Nanobody design against a bacterial retroviral-type aspartyl protease

The target is a bacterial aspartyl protease of the retroviral type, possibly one domain of a larger protein.

Target sequence: MGRIFKEIEIEGQPAMALFDSGATYTYVRSPLVSNAARKSVARPVHVLLGGKDVEIRELCIVDGKIEGLDFFTDAVPLDEIGQADGHKLDAIIGATTMEHWEIKLDPKNLELDLEGLKRREFTEF

Starting nanobody (VHH): QVQLQESGGGLVQAGGSLRLSCAASGSITSSMAMGWYRQAPGKEREFVAAISLTGFTRYRDSVKGRFTISRDNAKNTVYLQMNSLKPEDTAVYYCAASPYWDPDNFDYWGQGTQVTVSS

Computed backbone of the complex, before any changes:
């Protein structure tokens, strides 16, 4: 299965991102979000990220752009994320972010469907 | 391994212009950020400009408005257009590259090209 990598913007900076529907959370490298306000979670969450135990103690809210289209998300700041397929990663865009913005993956063509993000309209009933 | 080869340096009078080029070869990644540093005699190497894969740029404040970084991804080449040159711009200019966008910490370096600005 082909992985989808794109350079996006996070907090006004370029960031190499993996779009990973198998990840629940969105992760960002801490230097990209050094100026973002952090919120401590009341009970830490443990996840296995790439075979490593990661304890989620803080979240931040970040602004970003994918192909010029604005989005925002909660994100887990990490000092390092690692690499995949020769790309050193600044971010992993997880399933909750993609579901929020209706970002769909096209792994056959290694593309994103951003029509939901472009609309920026949701029905809440 | 990434190999970087600079060209375009030389002697120019103050107020003049030069265009530096840097061709990258070897194990180039699609995420590679590229940039320029410079080092004057007796000084530490300092950041000049950087450009991301999609054209996001950052400049040292003292060159902003005078220098323009650009890249041609098909040729794996980055350029530095230097206008309104000042004697203070005299330095060896180094091309640099990194798989991350981190203008303070590049992984790969060229051999450098001398730029001399006469008053």
């Amino acid at each position: 299965m082909g992985r989808i990598f794109k350079e996006i913007e996070i907090e006004g900076q370029p960031a190499m991102a993996l779009f990973d529907s198998g990840a629940t959370y969105t992760y960002v490298r801490s230097p990209l979000v050094s100026n973002a306000a952090r919120k401590s979670v009341a009970r830490p969450v443990h996840v296995l990220l790439g075979g490593k135990d990661v304890e989620i103690r803080e979240l931040c809210i970040v602004d970003g752009k994918i192909e010029g289209l604005d989005f925002f998300t909660d994100a887990v700041p990490l000092d390092e994320i690692g690499q995949a397929d020769g790309h050193k990663l600044d971010a992993i865009i997880g399933a909750t972010t993609m579901e929020h913005w209706e970002i769909k993956l096209d792994p056959k063509n290694l593309e994103l469907d951003l029509e939901g993000l472009k609309r920026r309209e949701f029905t809440e009933f | 391994q990434v190999q970087l080869q600079e060209s375009g340096g030389g002697l120019v009078q103050a107020g003049g212009s030069l265009r530096l080029s840097c061709a990258a070869s070897g194990s180039i990644t699609s995420s590679m950020a590229m940039g320029w540093y410079r080092q004057a005699p007796g000084k530490e190497r300092e950041f000049v400009a950087a450009i991301s894969l999609t054209g996001f740029t950052r400049y040292r404040d003292s060159v902003k408005g005078r220098f323009t970084i650009s890249r041609d991804n098909a040729k794996n080449t980055v350029y530095l257009q230097m206008n309104s040159l000042k004697p203070e711009d005299t330095a060896v200019y180094y091309c640099a590259a990194s798989p991350y966008w981190d203008p303070d910490n590049f992984d790969y370096w060229g051999q450098g090209t001398q730029v001399t600005v006469s008053s």

The site on the target combines strand residues (Glu7, Glu9, Gln13 to Met16, Arg29) with loop residues (Gly12, Gly82, Gly86 to Asp90). Numbering runs sequentially along each chain and follows no antibody scheme. Structures and outcomes alike are computed, not measured: each binding change reflects how a prediction rates that variant's interface.

Round 1. The binder takes Ser30Tyr and Ser31Leu in CDR1, with Trp101Met in CDR3. The starting design has no reliable placement on the target, so the old contacts are unknown. The variant scores below the start. It is no more clearly placed, which leaves the loss unexplained.

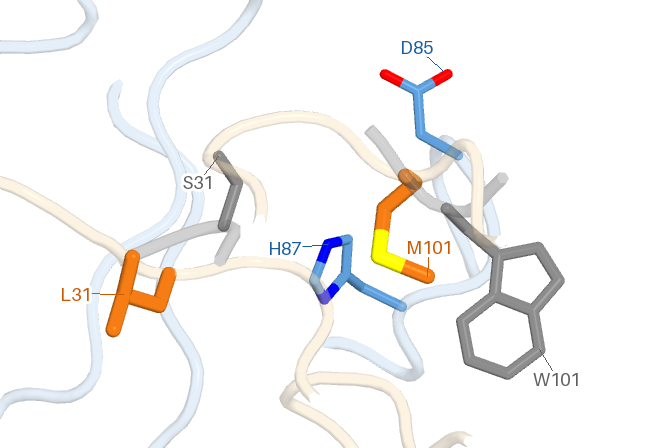
Trp101Met and Ser31Leu near target Asp85 and His87, with the old binder laid onto the new pose, old side chains in gray, new ones in orange and target residues in blue. The close-ups each come from a single predicted structure, whose polar contacts are dashed; the discussion ignores those that don't recur across predictions.

Round 2. Leu53Phe and Thr54Ile in CDR2 join Tyr100His in CDR3, again on the starting design. This combination is predicted to bind worse. Its position stays uncertain, and no single edit can be blamed.

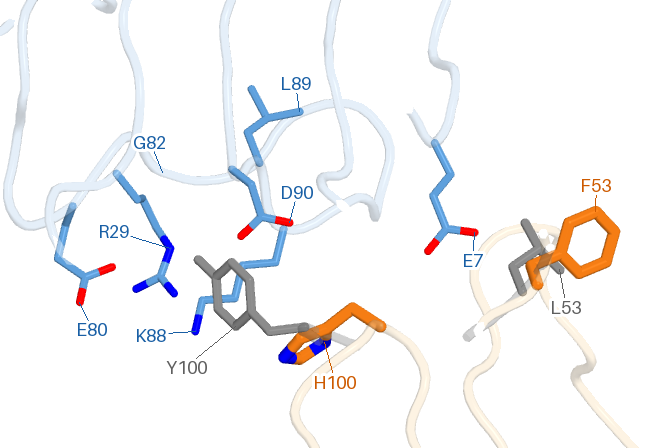
Tyr100His and Leu53Phe, with target residues including Glu7, Arg29, Lys88 and Asp90.

Round 3. Ser30Tyr is tried with the CDR2 edits Ser52Asn and Phe56Tyr. The variant comes out behind the start in the prediction, with no dependable contacts to show why.

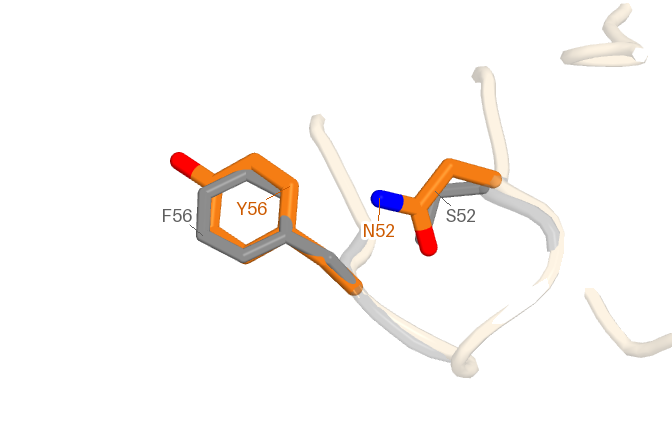
Phe56Tyr and Ser52Asn, with the old binder laid onto the new pose and no target residue near enough to draw.

Round 4. Trp101Val alone swaps a large CDR3 aromatic for a small branched side chain. It is predicted to bind more weakly, and the start remains the running best. The tryptophan may supply useful surface, though neither design docks clearly enough to tell.

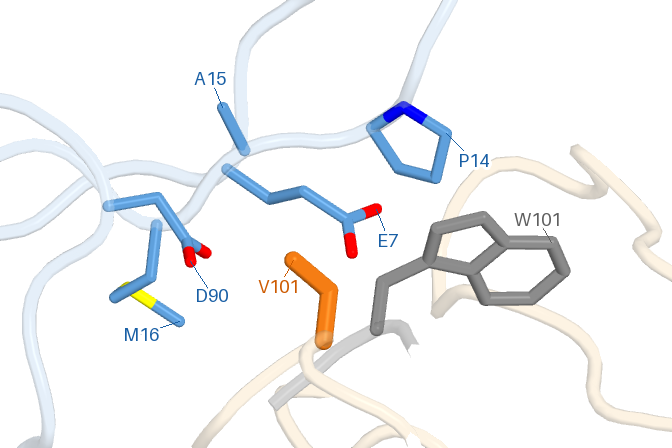
Trp101Val, with target Glu7, Pro14, Ala15, Met16 and Asp90.

Round 5. Thr29Glu and Met32Phe change two CDR1 residues whose contacts are unknown. The pair scores above the start and becomes the running best. The binder now has a well-defined pose, with its Glu29 against target His87 and its Phe32 on target Glu7, Pro14, Ala15 and Met16. A rigid ring plausibly suits this mostly nonpolar patch better than flexible methionine, but the two edits are not separated.

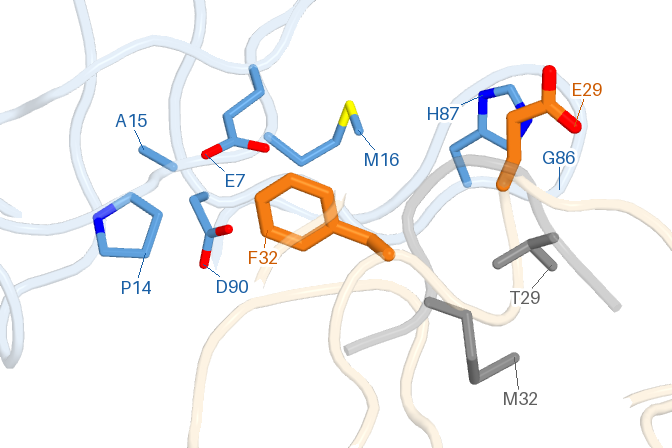
Met32Phe and Thr29Glu, with target residues including Glu7, Pro14, Met16 and His87.

Round 6. The edits are Arg58Lys in CDR2 and Ser98Gly and Pro99Glu in CDR3. Of the old residues, only Pro99 consistently touches the target, at Lys88. The variant is predicted to bind more tightly, and all three edits are carried forward. Glu99 keeps the packing and adds a salt bridge to Lys88, while binder Phe56 gains contact with target Glu9. Binder Asp107 loses its own bridge to Lys88, and binder Trp101 its backbone hydrogen bond to target Arg29. Glu99 may be the better-placed partner for the lysine, although the other edits could contribute.

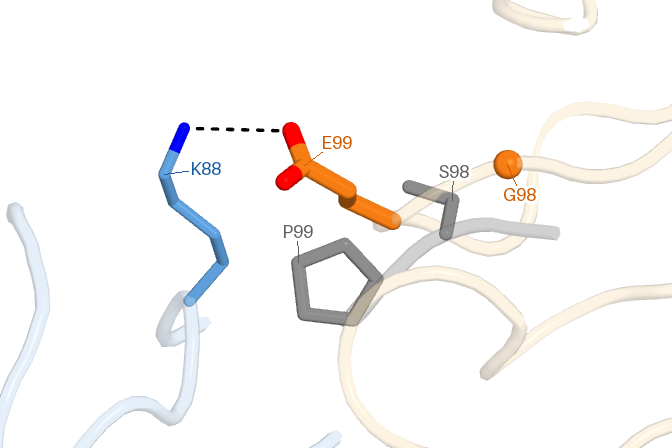
Pro99Glu and Ser98Gly, with target Lys88.

Round 7. Glu99Pro removes that salt bridge, and Tyr100Trp enlarges a ring that lies against target Arg29, Lys88 and Asp90. The result falls far behind the running best in the prediction, and its pose is no longer reliable. Proline allows a defined pose in round 5, so the missing bridge is probably only part of the cause; tryptophan may also fit poorly.

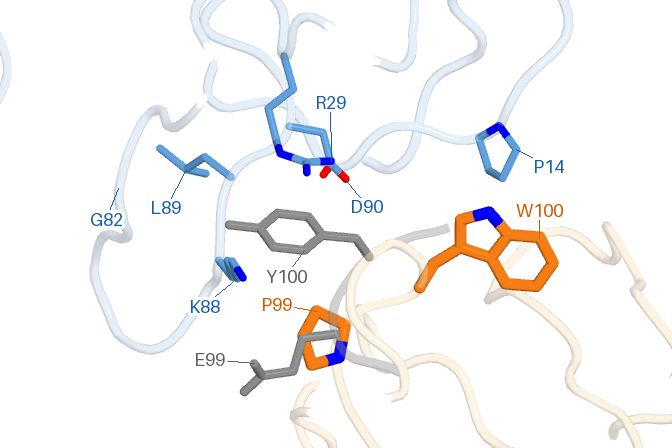
Tyr100Trp and Glu99Pro, with target residues including Arg29, Lys88 and Asp90.

Round 8. Ser52Gly, Thr54Tyr and Tyr100Glu come together. Binder Ser52 and Thr54 both hydrogen-bond to target Glu7, Ser52 also touches target Pro14, and Tyr100 rests on target Arg29, Lys88 and Asp90. The variant is predicted to bind far worse and cannot be placed with confidence. Likely causes include losing the small hydroxyl side chains at Glu7 and bringing a negative charge beside Asp90.

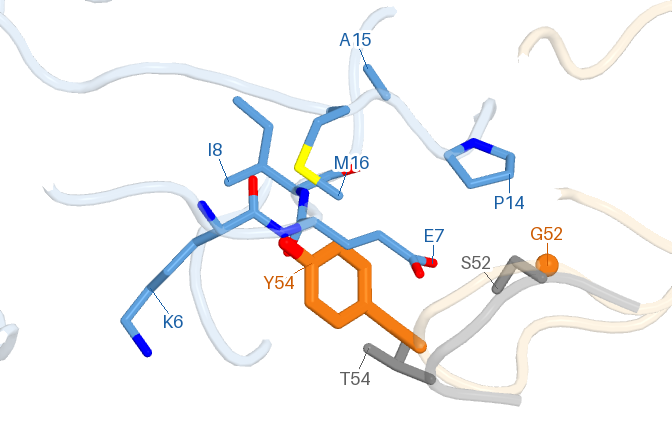
Thr54Tyr and Ser52Gly laid onto the earlier design's pose, with target residues including Glu7 and Pro14.

Round 9. Phe32Arg and Phe56Val replace two binder rings, the first on target Glu7 and Pro14 to Met16, the second on target Glu9, Gly12 and Pro14. The pair scores far below the running best. Arg32 keeps only Met16 and forms a salt bridge with target Asp90, Val56 misses Gly12, and binder Glu29 leaves target His87. The new charge pair apparently cannot repay the lost packing.

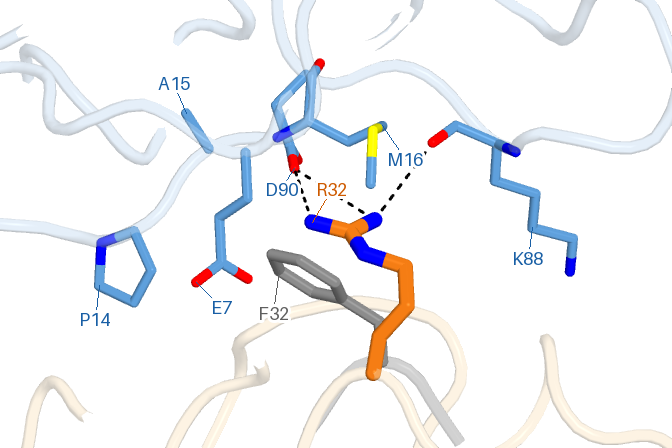
Phe32Arg, with target residues including Pro14, Met16 and Asp90.

Round 10. Phe32Tyr, Phe56Asp and Trp101Asn alter three binder aromatics that all touch target Pro14. Binding is predicted to be much weaker, and the docking becomes uncertain. More polar side chains probably cover the proline poorly, and Asp56 may repel target Glu9, but the individual effects are unknown.

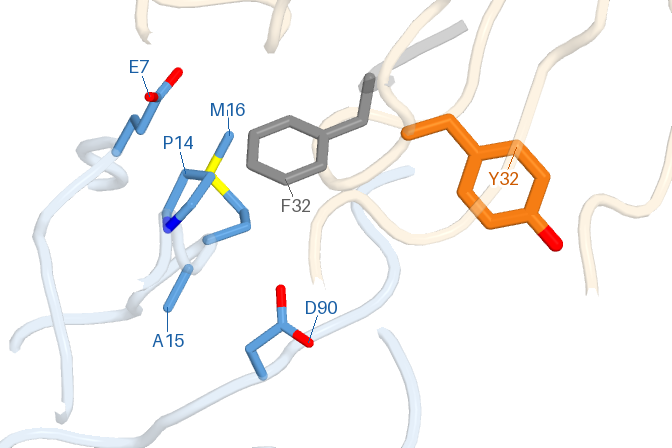
Phe32Tyr laid onto the earlier design's pose, with target Glu7, Pro14, Ala15, Met16 and Asp90.

Round 11. Phe56Trp alone enlarges the ring that spans target Glu9, Gly12 and Pro14. It comes out behind in the prediction. Trp56 touches only Pro14, and binder Tyr100 loses target Asp90, suggesting that the bigger ring fits less well and shifts the binder.

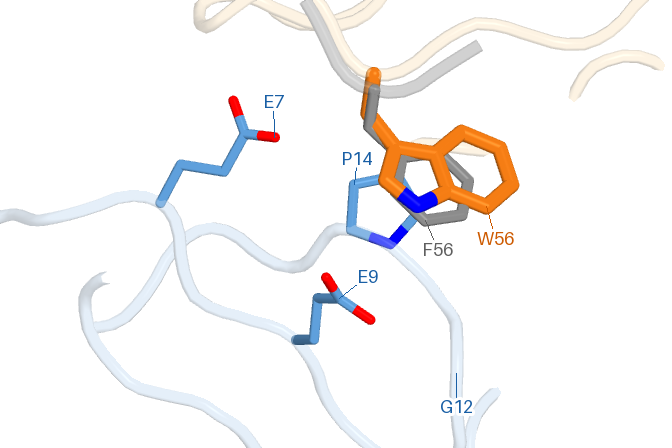
Phe56Trp, with target Glu7, Glu9, Gly12 and Pro14.

Round 12. Phe106Met changes a CDR3 residue with no consistent target contact. The variant is predicted to bind better and replaces the round 6 design as the running best. Met106 makes no lasting contact either, so the contacts do not explain the gain.

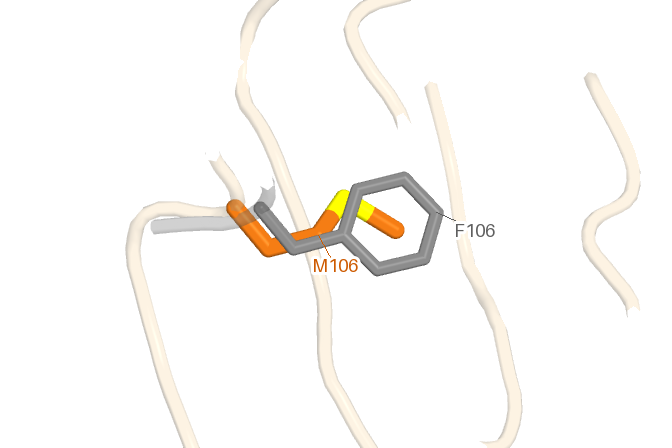
Phe106Met, with no target residue near enough to draw.

Round 13. Ser30Gly and Thr54Gly remove two small side chains. Ser30 has no regular partner on the target, whereas Thr54 packs against target Glu7 and hydrogen-bonds to it through both side chain and backbone. The variant scores above the running best, and both edits are kept. Gly54 retains only the backbone bond, binder Leu53 loses its backbone bond to Glu7, and binder Glu29 leaves target His87. These losses do not account for a gain; glycine may let one or both loops sit with less strain.

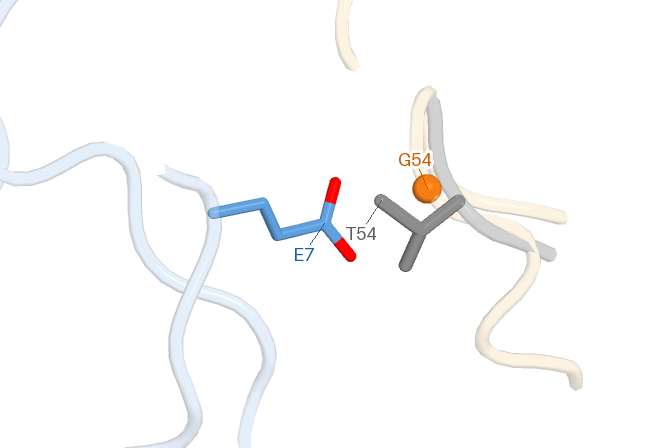
Thr54Gly, with target Glu7.

Round 14. Phe56Val is now tried alone, replacing the ring on target Glu9, Gly12 and Pro14. It is predicted to bind far more weakly. Valine still touches Glu9 and Pro14 but seems too short to reach Gly12. This edit could therefore explain much of the loss in round 9, leaving the cost of Phe32Arg uncertain.

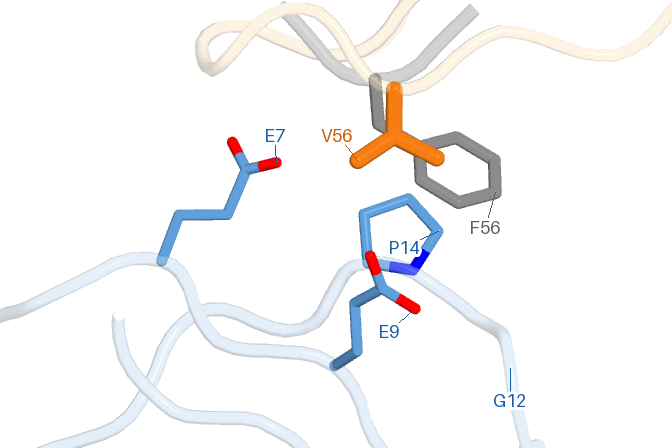
Phe56Val, with target Glu7, Glu9, Gly12 and Pro14.

Round 15. Gly54Ala adds a methyl group where the binder's backbone bonds to target Glu7, and Phe56Leu puts an aliphatic side chain in place of the ring on target Glu9, Gly12 and Pro14. The pair comes out far behind in the prediction. Ala54 keeps the bond and adds packing on Glu7, and binder Leu53 regains its backbone bond, yet Leu56 misses Gly12. The parallel with valine points to the lost ring, though alanine may share the blame.

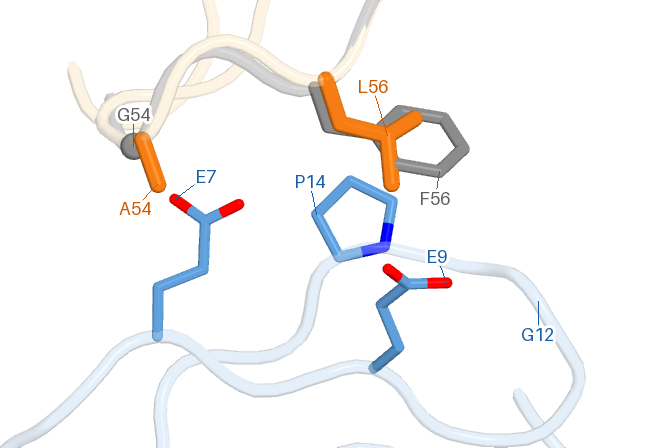
Phe56Leu and Gly54Ala, with target Glu7, Glu9, Gly12 and Pro14.

Round 16. Tyr100Asn substitutes a small amide for the ring against target Arg29, Lys88 and Asp90. The variant scores below the running best. Asn100 touches all three and adds hydrogen bonds to Asp90 and the Lys88 backbone. These bonds must compete with water and may be worth less than the tyrosine's broad surface.

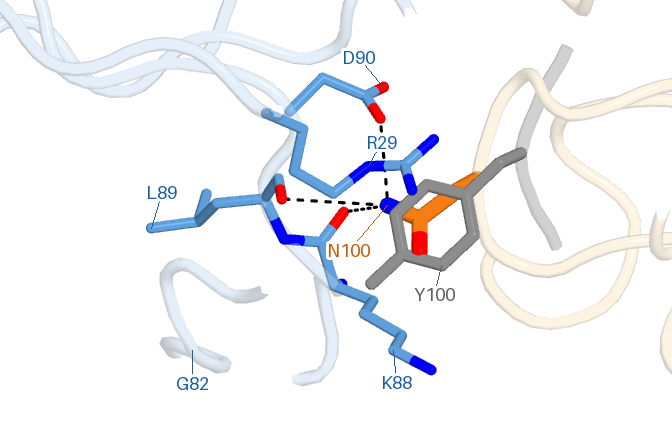
Tyr100Asn, with target Arg29, Gly82, Lys88, Leu89 and Asp90.

The best design overall is that of round 13, predicted to bind far better than the start and with a confidently modelled interface. It carries Thr29Glu, Ser30Gly, Met32Phe, Thr54Gly, Arg58Lys, Ser98Gly, Pro99Glu and Phe106Met.

Final sequence: QVQLQESGGGLVQAGGSLRLSCAASGSIEGSFAMGWYRQAPGKEREFVAAISLGGFTKYRDSVKGRFTISRDNAKNTVYLQMNSLKPEDTAVYYCAAGEYWDPDNMDYWGQGTQVTVSS

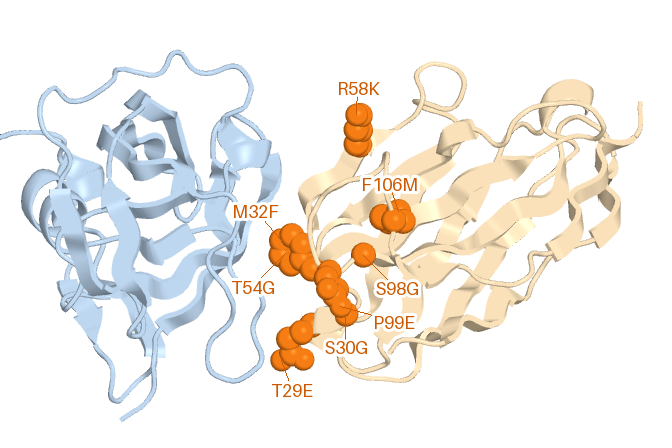
The final complex, with the target in pale blue, the binder in pale orange and side chains that differ from the start as orange spheres.

The predictions favor aromatic cover around target Pro14, supplied by binder Phe32, Phe56 and Trp101. The evidence is clearest at position 56, where phenylalanine beats both valine and tryptophan in single edits; Phe32 is only ever changed alongside other residues. Target Glu7 takes hydrogen bonds from binder Ser52 and the backbone of position 54, which needs no side chain. On the charged side of the site, the favored binder pairs an acidic Glu99 with target Lys88 and lays Tyr100 across target Arg29, Lys88 and Asp90, while its Glu29 touches target Gly86. Binder Met106 helps without steady contact, so positions away from the interface also deserve attention.

The predictions argue against resizing binder Phe56, replacing Tyr100 or making the side chains around target Pro14 more polar. An added hydrogen bond or salt bridge does not rescue any variant here that gives up an interface ring.